# Designing an antibody Fv against human Cyclin-F

The target is the cyclin N-terminal domain of human Cyclin-F.

Target sequence: QASQAVSKQQVFSVQKGLNDTMRYILIDWLVEVATMKDFTSLCLHLTVECVDRYLRRRLVPRYRLQLLGIACMVICTRFISKEILTIREAVWLTDNTYKYEDLVRMMGEIVSALEGKI

Starting Fv, numbered sequentially along each chain: VH: QVQLQQSGPRLVRPSQTLSLTCAISGDSISGSFRIDSWIRQSPSRGLEWLGRTRTFRTVKNDYAVSVKSRITVNPDTSRNQFTLQLNSVTPEDTALYYCAREPSGGGFGGYNAFAYWGQGTLVTVSS VL: QSALTQPASVSGSPGQSITISCTGTSSDVRYFVYLNWYQQHPDKAPKVLLYEATQRPSGVSSRFSGSKSGNTASLTISGLQAEDQADYHCSSKENYGSYVFGGGTKLTVL

Folding the sequences together gives this model.
């Protein structure tokens, strides 16, 4: 319990303007997507881990937080899930807040930041 | 610009079914992760959320426990609208009924907030 | 009986600041994460004033501000104006896709 609390605090060490409330809302949204897509709890767990690992390494403005979250899920479904989350579906789930190209770029940024260790 | 327009009868007899329709313009009901709700308001109970419908590959609905046994919310993609059916009404169901839409669960800016409201329909349940 | 408690009424004079509270009746943390404020003038639908307890949508005056502490959120209206006379509602999300509203607060501008 204490190690999880410390880990959450360190997640935001390089961030400006992001906090636990915003992360909670993102994760809650990702849970709803996973439930609707029938993705496993392992897939969701790995998605959240991917988000947290990226946040420890790169500054993310608030308006890109949802993009990060869904891009992590797109990546993780390709390693874990029988059925993937397509890039088109991911864009659509954000109410087209981001373009297809933004999602592709974010995926590349995630892979680069995590050195391919998903 | 998204607009919600309500229609339906304003007087319903006890034991009958209350039916209301909410037509959506400026956006599609079956587009992305859209969430559309029915909310009612009365002097004695204030605002009361009744239920919602959302579409993502399949229709998924959630209903308030207080009305769960009597309520159905149905999307109609061909007419870009959604309906409320509340069965076996009593005078205690007399209220001002609103439809409302949440923005997509997308960006941080109003997720789970009712950003768009219909004009309201006062429904009286009386003999 | 609402899980969110608001005072039934508050009043203030033009130019003053007033605060409306919204308190959860349980220790459920979702009440402060998803807490929204709505303004409702007579015969009109509610309008979002604040979301996530403190965030102001585009087009909402900076005279409206929000705060939260523990199970309590507060809406503060500074520089009170006659047109602020309205009903104010808080709401939050419950687990399993349901929502709760406070009982509402009638603000009277003296």
């Amino acid at each position: 319990q204490a190690s999880q609390a410390v880990s959450k605090q360190q997640v935001f060490s390089v961030q400006k303007g992001l906090n636990d409330t915003m992360r909670y809302i993102l994760i809650d949204w990702l849970v709803e997507v996973a439930t609707m897509k029938d993705f496993t709890s392992l897939c969701l767990h790995l998605t959240v881990e991917c988000v947290d690992r990226y946040l420890r390494r790169r500054l993310v403005p608030r308006y890109r937080l949802q993009l990060l979250g869904i891009a992590c899920m797109v990546i993780c479904t390709r390693f874990i899930s029988k059925e993937i989350l397509t890039i088109r579906e991911a864009v659509w789930l954000t109410d087209n807040t981001y373009k297809y190209e933004d999602l592709v770029r974010m995926m590349g940024e995630i892979v680069s930041a995590l050195e391919g260790k998903i | 610009q998204v607009q919600l327009q309500q229609s339906g009868p304003r007087l319903v007899r006890p034991s009958q079914t209350l039916s209301l329709t909410c037509a959506i313009s400026g956006d599609s009901i079956s587009g992305s992760f859209r969430i559309d709700s029915w909310i009612r308001q009365s002097p004695s109970r204030g605002l009361e959320w009744l239920g919602r419908t959302r579409t993502f590959r399949t229709v998924k609905n959630d209903y308030a426990v207080s009305v769960k046994s009597r309520i159905t919310v149905n999307p109609d993609t061909s007419r870009n609208q959604f309906t409320l059916q509340l069965n076996s009404v009593t005078p205690e169901d007399t209220a001002l009924y609103y439809c409302a839409r949440e923005p997509s669960g997308g960006g941080f800016g109003g997720y789970n907030a009712f950003a768009y409201w219909g004009q309201g329909t006062l429904v009286t349940v009386s003999s | 009986q609402s899980a969110l408690t608001q005072p039934a009424s508050v009043s203030g004079s033009p130019g003053q600041s007033i605060t409306i509270s919204c308190t959860g009746t349980s220790s459920d943390v979702r009440y402060f994460v998803y807490l929204n404020w709505y303004q409702q003038h007579p015969d009109k639908a509610p309008k979002v004033l604040l979301y996530e307890a403190t965030q102001r949508p585009s087009g909402v005056s900076s005279r409206f501000s929000g705060s939260k502490s523990g199970n309590t959120a507060s809406l503060t209206i500074s520089g009170l104006q006659a047109e602020d006379q309205a009903d104010y509602h808080c709401s939050s999300k419950e687990n399993y896709g349901s929502y709760v509203f406070g009982g509402g607060t009638k603000l009277t501008v003296l």

All structures and outcomes here are computed predictions, not measurements.

## Design 1: heavy-chain F56->L + R57->S, light-chain Y31->R

Heavy-chain F56 rests against target M36, W92 and L93. Heavy-chain R57 pairs with target E89 but lies near positive K37. Light-chain Y31 makes no steady contact.

With these replacements, the Fv is predicted to bind far better, and it becomes the reference, the design that further replacements build on. L56 keeps target M36 and W92, while S57 and R31 have no stable partners. Relieving repulsion from target K37 may outweigh the lost salt bridge.

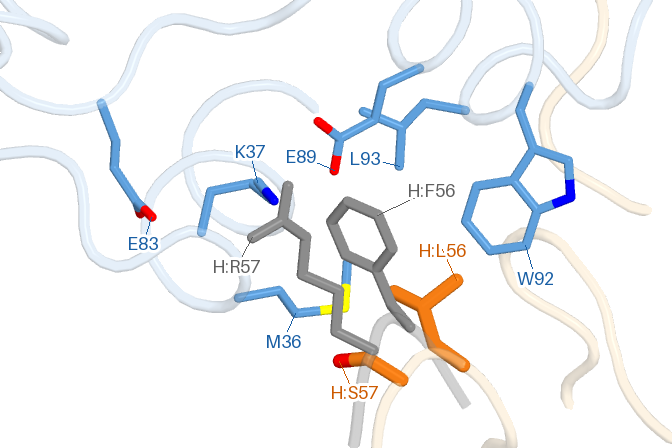
Heavy-chain F56->L + R57->S near target M36, K37, E89 and W92, with old side chains gray, new ones orange and target residues blue. Throughout, dashed lines are the polar contacts of just the one model drawn; the text goes by what most predictions agree on, which may be fewer bonds.

## Design 2: heavy-chain R54->Y, light-chain F32->L + Y34->L + G97->S

Heavy-chain R54 forms a salt bridge with target E32, and light-chain Y34 touches target I25 and hydrogen-bonds to D28. The other two lack steady contacts.

This variant is expected to surpass the reference and replaces it. Y54 and heavy-chain I35 now meet target M36, while L34 covers target Y24, I25 and D28. Hydrophobic packing plausibly repays the lost polar bonds.

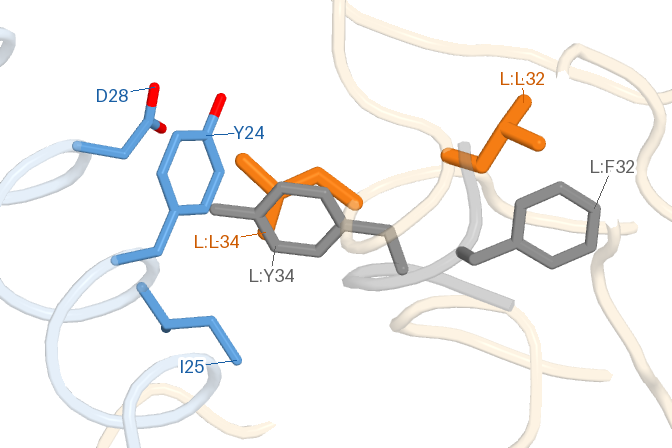
Light-chain Y34->L + F32->L with target Y24, I25 and D28.

## Design 3: heavy-chain R34->L + F108->Y, light-chain E52->W

Heavy-chain R34 pairs with target D95, and heavy-chain F108 nestles among target I25, L26, W29 and Q66. Light-chain E52 also touches I25.

In silico, these replacements should sharply lower affinity, so Design 2 stays. No reliable pose emerges. Losing a salt bridge and crowding a largely nonpolar patch are possible causes.

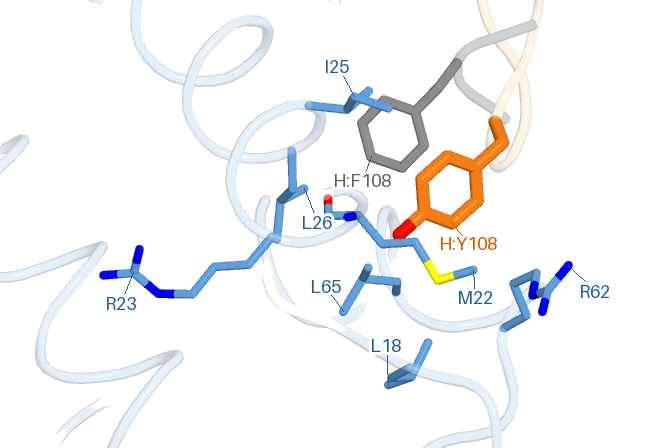
Heavy-chain F108->Y with target M22, I25, L26 and L65.

## Design 4: heavy-chain S32->V + S104->L + G105->H

Heavy-chain S104 hydrogen-bonds to target W29 and the L93 backbone. Heavy-chain S32 and G105 only graze the target, around W92 and Q66 respectively.

Modelled binding is much weaker than in the reference. The Fv cannot be placed confidently, perhaps because its CDR-H3 loop needs small residues here.

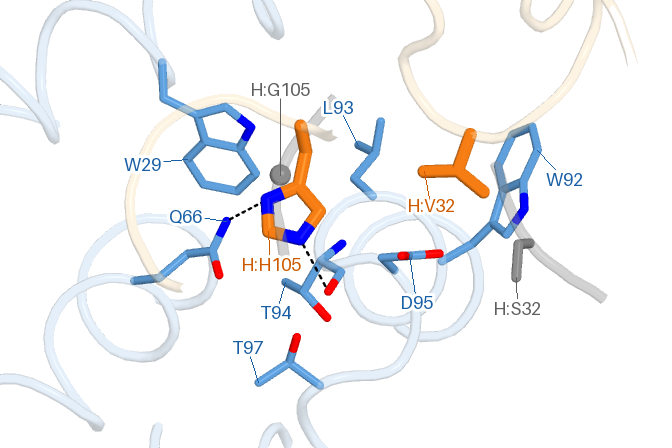
Heavy-chain G105->H + S32->V with target W29, Q66, W92 and D95.

## Design 5: heavy-chain R34->K + R52->K + G106->N, light-chain R30->K

Heavy-chain R34 and R52 pair with target D95 and E32 respectively. Heavy-chain G106 skims the target around T94, and light-chain R30 brushes target Y24.

This Fv is expected to bind far less avidly than the reference. Both salt bridges survive, but K30 approaches positive target K8, and heavy-chain F108 loses target L26 and W29. Conserving charge apparently does not guarantee conserving fit.

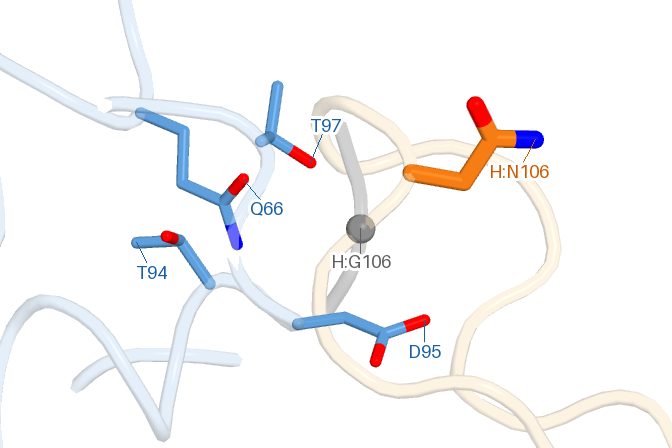
Heavy-chain G106->N with target Q66, T94, D95 and T97.

## Design 6: heavy-chain S30->M + G107->H, light-chain K93->H + Y96->H

Heavy-chain S30 grazes target W92, and the G107 backbone hydrogen-bonds to target Q66. Light-chain K93 bridges target D28 and E32, while Y96 hydrogen-bonds to target D28 and touches V31.

Once these changes are made, predicted binding is far looser, with no trustworthy pose. Histidine, being mostly neutral, probably substitutes poorly for lysine between two acids.

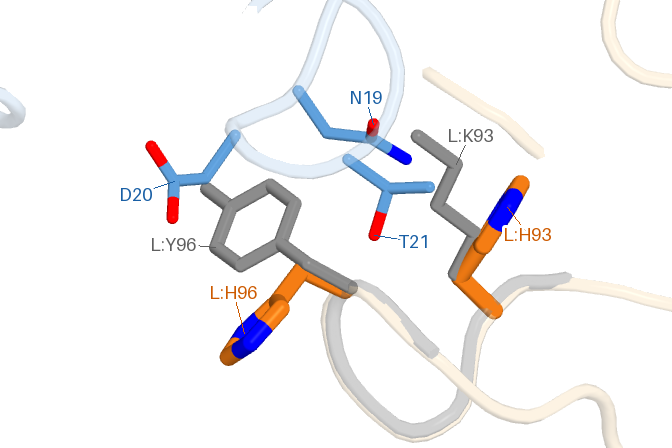
Light-chain Y96->H + K93->H with target N19, D20 and T21, the old binder overlaid on the new pose.

## Design 7: heavy-chain F33->M + R34->I + F108->L, light-chain Y96->S

Heavy-chain F33 lies against target M36, W92 and L93. R34, F108 and Y96 engage target D95, the I25 patch and D28, respectively.

If all four are replaced, the Fv is predicted to bind worse. L108 still fills its patch, but M33 retains only target M36, and the bonds to target D95 and D28 vanish. Those losses seem the likelier cause.

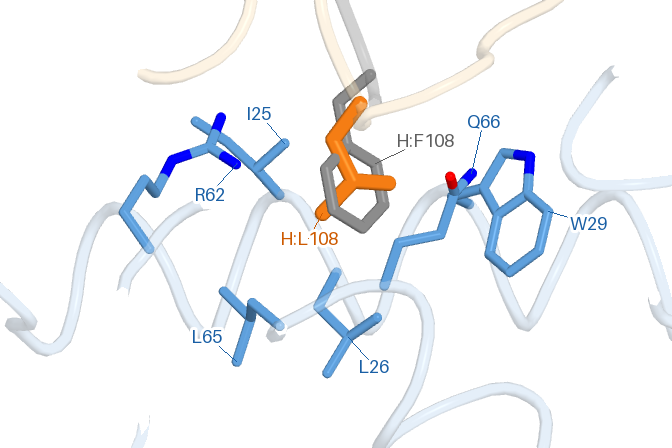
Heavy-chain F108->L with target I25, L26, W29 and L65.

## Design 8: heavy-chain R34->Y + S57->R, light-chain R31->Y + Y96->S

Heavy-chain R34 and light-chain Y96 hold target D95 and D28. Heavy-chain S57 skims target K37 and E89, and light-chain R31 skims target Y24.

The variant is expected to fall far short of the reference. Its pose is uncertain, but removing two polar anchors while restoring positive charge near target K37 could explain this.

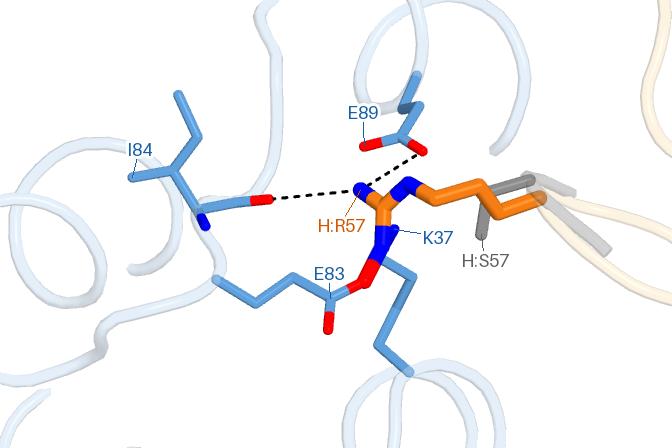
Heavy-chain S57->R with target K37, E83, I84 and E89.

## Design 9: heavy-chain D36->L + G107->R + G109->F, light-chain R30->G

Heavy-chain G107 bonds through its backbone to target Q66, while D36 and G109 lack steady partners. Light-chain R30 brushes target Y24.

In silico, affinity should drop steeply. F109 gains target M22, I25 and R62, but R107 loses the backbone bond. New packing may not compensate for disturbing a glycine-rich loop.

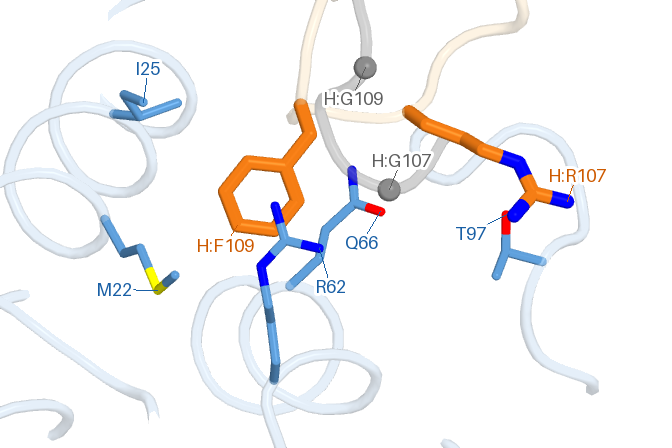
Heavy-chain G107->R + G109->F with target M22, I25, R62 and Q66.

## Design 10: heavy-chain F33->M + Y54->I + G105->L + F108->S

Heavy-chain F33 and Y54 share target M36, G105 grazes target W29, and F108 covers the target's I25 patch.

Computed binding is much weaker than in the reference. The pose shifts, S108 makes no lasting contact, and heavy-chain R52 loses target E32. Although L105 meets target W29 and Q66, removing three aromatic rings probably sacrifices too much packing.

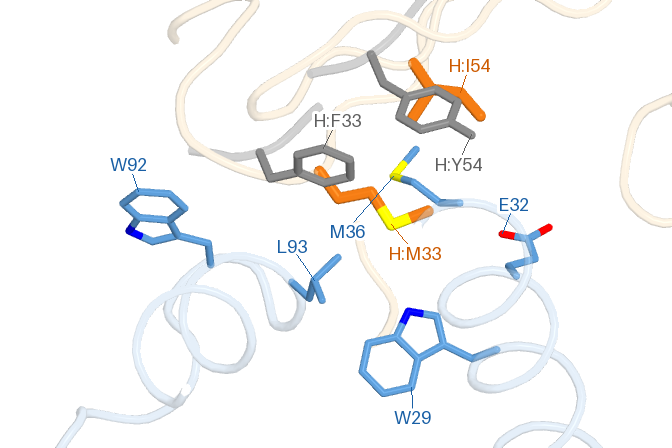
Heavy-chain F33->M + Y54->I with target M36, W92 and L93.

## Design 11: heavy-chain S32->Y + T55->M + F108->Y

Heavy-chain S32 and T55 lightly touch target W92, while F108 sits against target I25 and L26.

This Fv is predicted to bind much less avidly, and no dependable pose explains why. As in Design 3, a hydroxyl at position 108 may suit the patch poorly, though neither design isolates it.

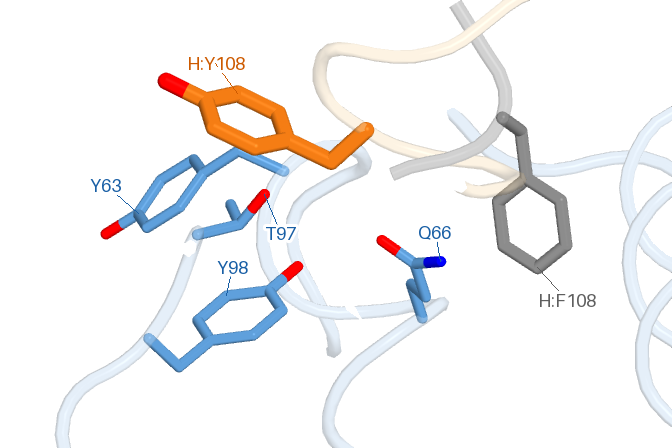
Heavy-chain F108->Y with target Y63, Q66, T97 and Y98, the old binder overlaid on the new pose.

## Design 12: heavy-chain S32->R + L56->K, light-chain V33->L

Heavy-chain S32 skims target W92, D95 and N96, and L56 contacts target K37 and L93. Light-chain V33 touches target T21 and I25.

With these replacements in place, the modelled Fv binds more loosely. R32 gains a salt bridge to target D95, but K56 trades its contacts for target W92, and heavy-chain K60 loses target D38. Lysine may be unwelcome so near target K37.

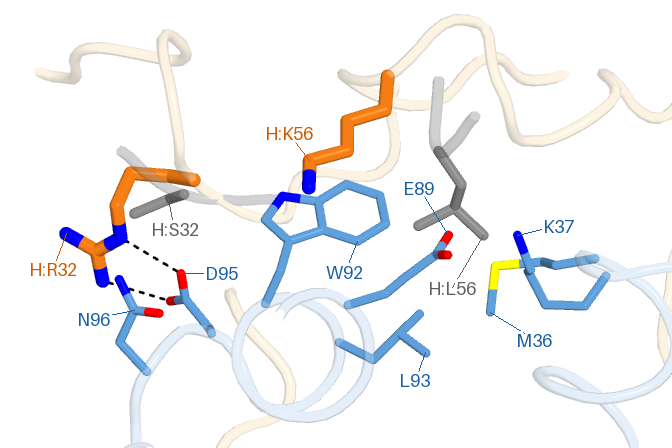
Heavy-chain L56->K + S32->R with target K37, W92 and D95.

## Design 13: heavy-chain Y54->A + L56->F, light-chain R31->Y + Y96->S

Heavy-chain Y54 and L56 cover target M36, K37 and L93. Light-chain R31 brushes target Y24, and Y96 holds target D28 and V31.

If these changes are made, binding is predicted to be far worse. F56 packs broadly, but A54 and S96 scarcely reach the target, and heavy-chain F33 loses target W92 and L93. Trimming both tyrosines probably leaves gaps.

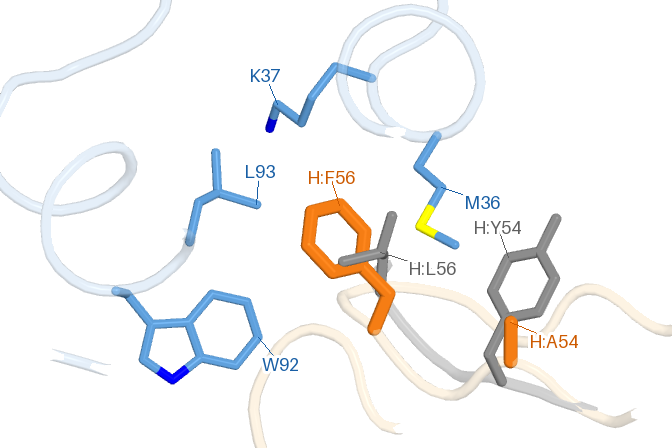
Heavy-chain L56->F + Y54->A with target M36, K37, W92 and L93, the old binder overlaid on the new pose.

## Design 14: heavy-chain S104->L, light-chain R30->K + L34->Y + Y96->T

Heavy-chain S104 hydrogen-bonds to target W29 and L93. Light-chain R30, L34 and Y96 line the target helix from Y24 to V31.

The variant is expected to fall well below the reference and has no credible pose. It shares S104->L with Design 4, suggesting, without proving, that this site needs a small polar residue.

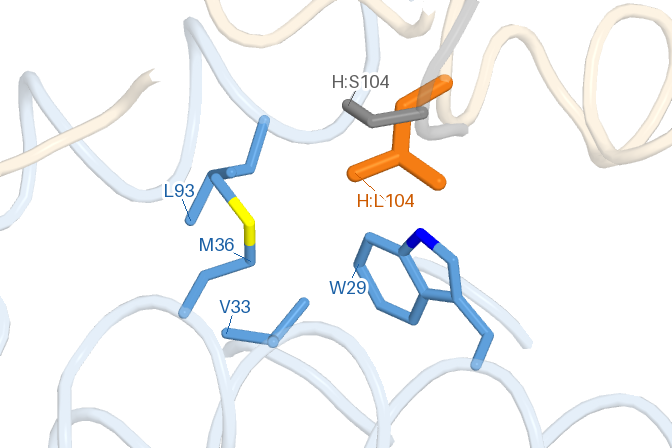
Heavy-chain S104->L with target W29, V33, M36 and L93.

## Design 15: heavy-chain S32->Y + S57->K, light-chain Y96->R

Both heavy-chain serines touch the target only lightly, whereas light-chain Y96 engages target D28 and V31.

In silico, the replacements should lower affinity, leaving Design 2 as the reference. Y32, K57 and R96 bond to target E89, E83 and T35 respectively. However, position 96 loses target D28, heavy-chain R34 loses target D95, and K57 approaches target K37. These costs seem to dominate.

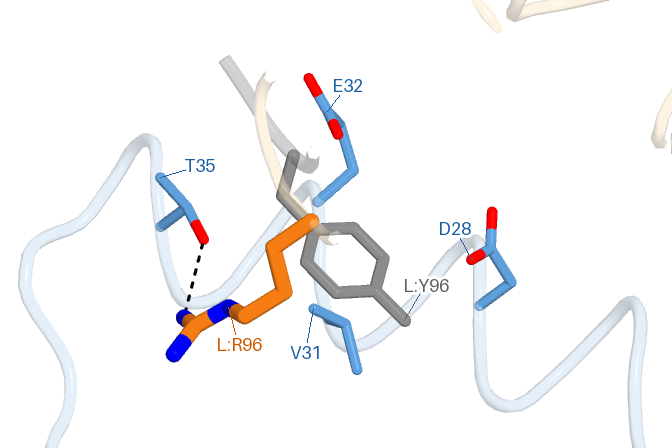
Light-chain Y96->R with target D28, V31, E32 and T35.

## Design 16: heavy-chain E102->R, light-chain V33->L + T54->S + Q55->K

Of these four, only light-chain V33 makes steady contacts, with target T21 and I25.

Once changed, the Fv is predicted to bind more tightly and becomes the reference. R102 pairs with target E32, L33 covers target T21 and Y24, and light-chain D28 hydrogen-bonds to that tyrosine. The charge reversal is a plausible contributor, since V33->L also appears in the weaker Design 12 and K55 lies near positive target R62.

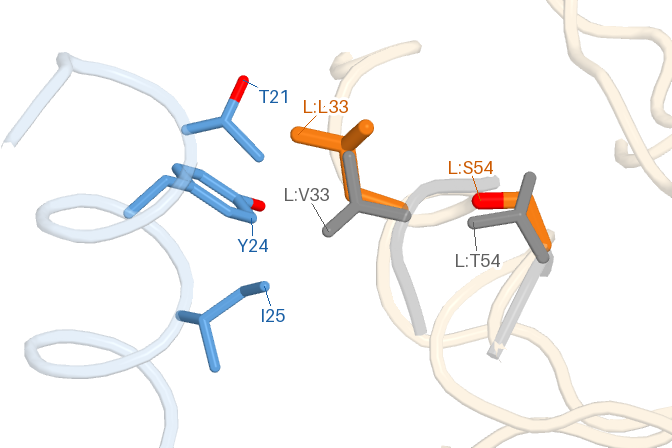
Light-chain V33->L + T54->S with target T21, Y24 and I25.

## Design 17: heavy-chain S32->N + Y54->V, light-chain K93->R

Heavy-chain S32 grazes target W92, Y54 rests on target M36, and light-chain K93 bridges target D28 and E32.

This Fv is expected to bind less avidly than the reference. R93 keeps both bridges and V54 keeps M36, so direct contacts explain little. Nearby losses may matter: heavy-chain T55 releases target W92, and L56 leaves target M36 and K37.

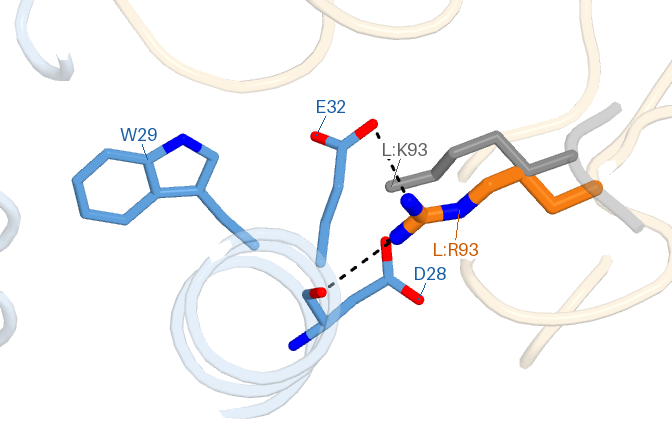
Light-chain K93->R with target D28, W29 and E32.

## What Cyclin-F wants from a binder

Design 16, which also carries the replacements of Designs 1 and 2, is the best overall. It has a confidently modelled interface and is predicted to bind far better than the starting Fv.

Final sequence: VH: QVQLQQSGPRLVRPSQTLSLTCAISGDSISGSFRIDSWIRQSPSRGLEWLGRTYTLSTVKNDYAVSVKSRITVNPDTSRNQFTLQLNSVTPEDTALYYCARRPSGGGFGGYNAFAYWGQGTLVTVSS VL: QSALTQPASVSGSPGQSITISCTGTSSDVRRLLLLNWYQQHPDKAPKVLLYEASKRPSGVSSRFSGSKSGNTASLTISGLQAEDQADYHCSSKENYSSYVFGGGTKLTVL

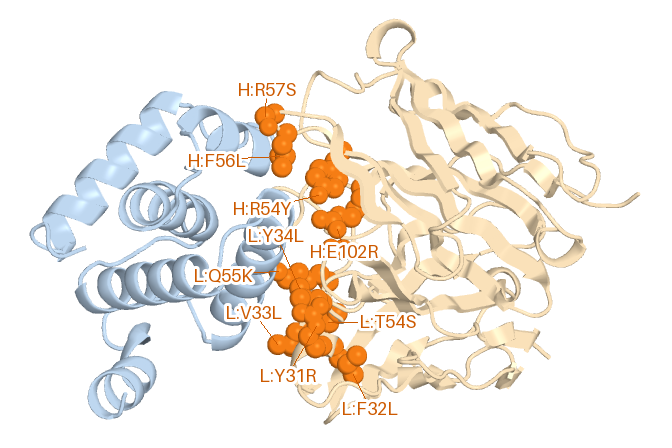
The final complex, with the target pale blue, the binder pale orange and side chains that differ from the start as orange spheres.

Because replacements come in groups, preferences at single positions are inferences. The predictions favor hydrophobic cover on two target patches. Heavy-chain F33, I35, Y54 and L56 cover target M36, W92 and L93. Heavy-chain F108 and light-chain L33 and L34 cover the region around target Y24, I25 and L26.

They also favor positive partners for the target's acids: heavy-chain R34 for D95, heavy-chain R52 and R102 for E32, and light-chain K93 for D28 and E32. Light-chain Y96 adds aromatic packing and a hydrogen bond to target D28.

The predictions disfavor positive charge at heavy-chain 56 or 57 near target K37, larger residues at heavy-chain 104 to 107, hydroxyl-bearing residues at heavy-chain 108, and giving up heavy-chain Y54 or light-chain Y96. New contacts seldom appear to pay when they displace these anchors.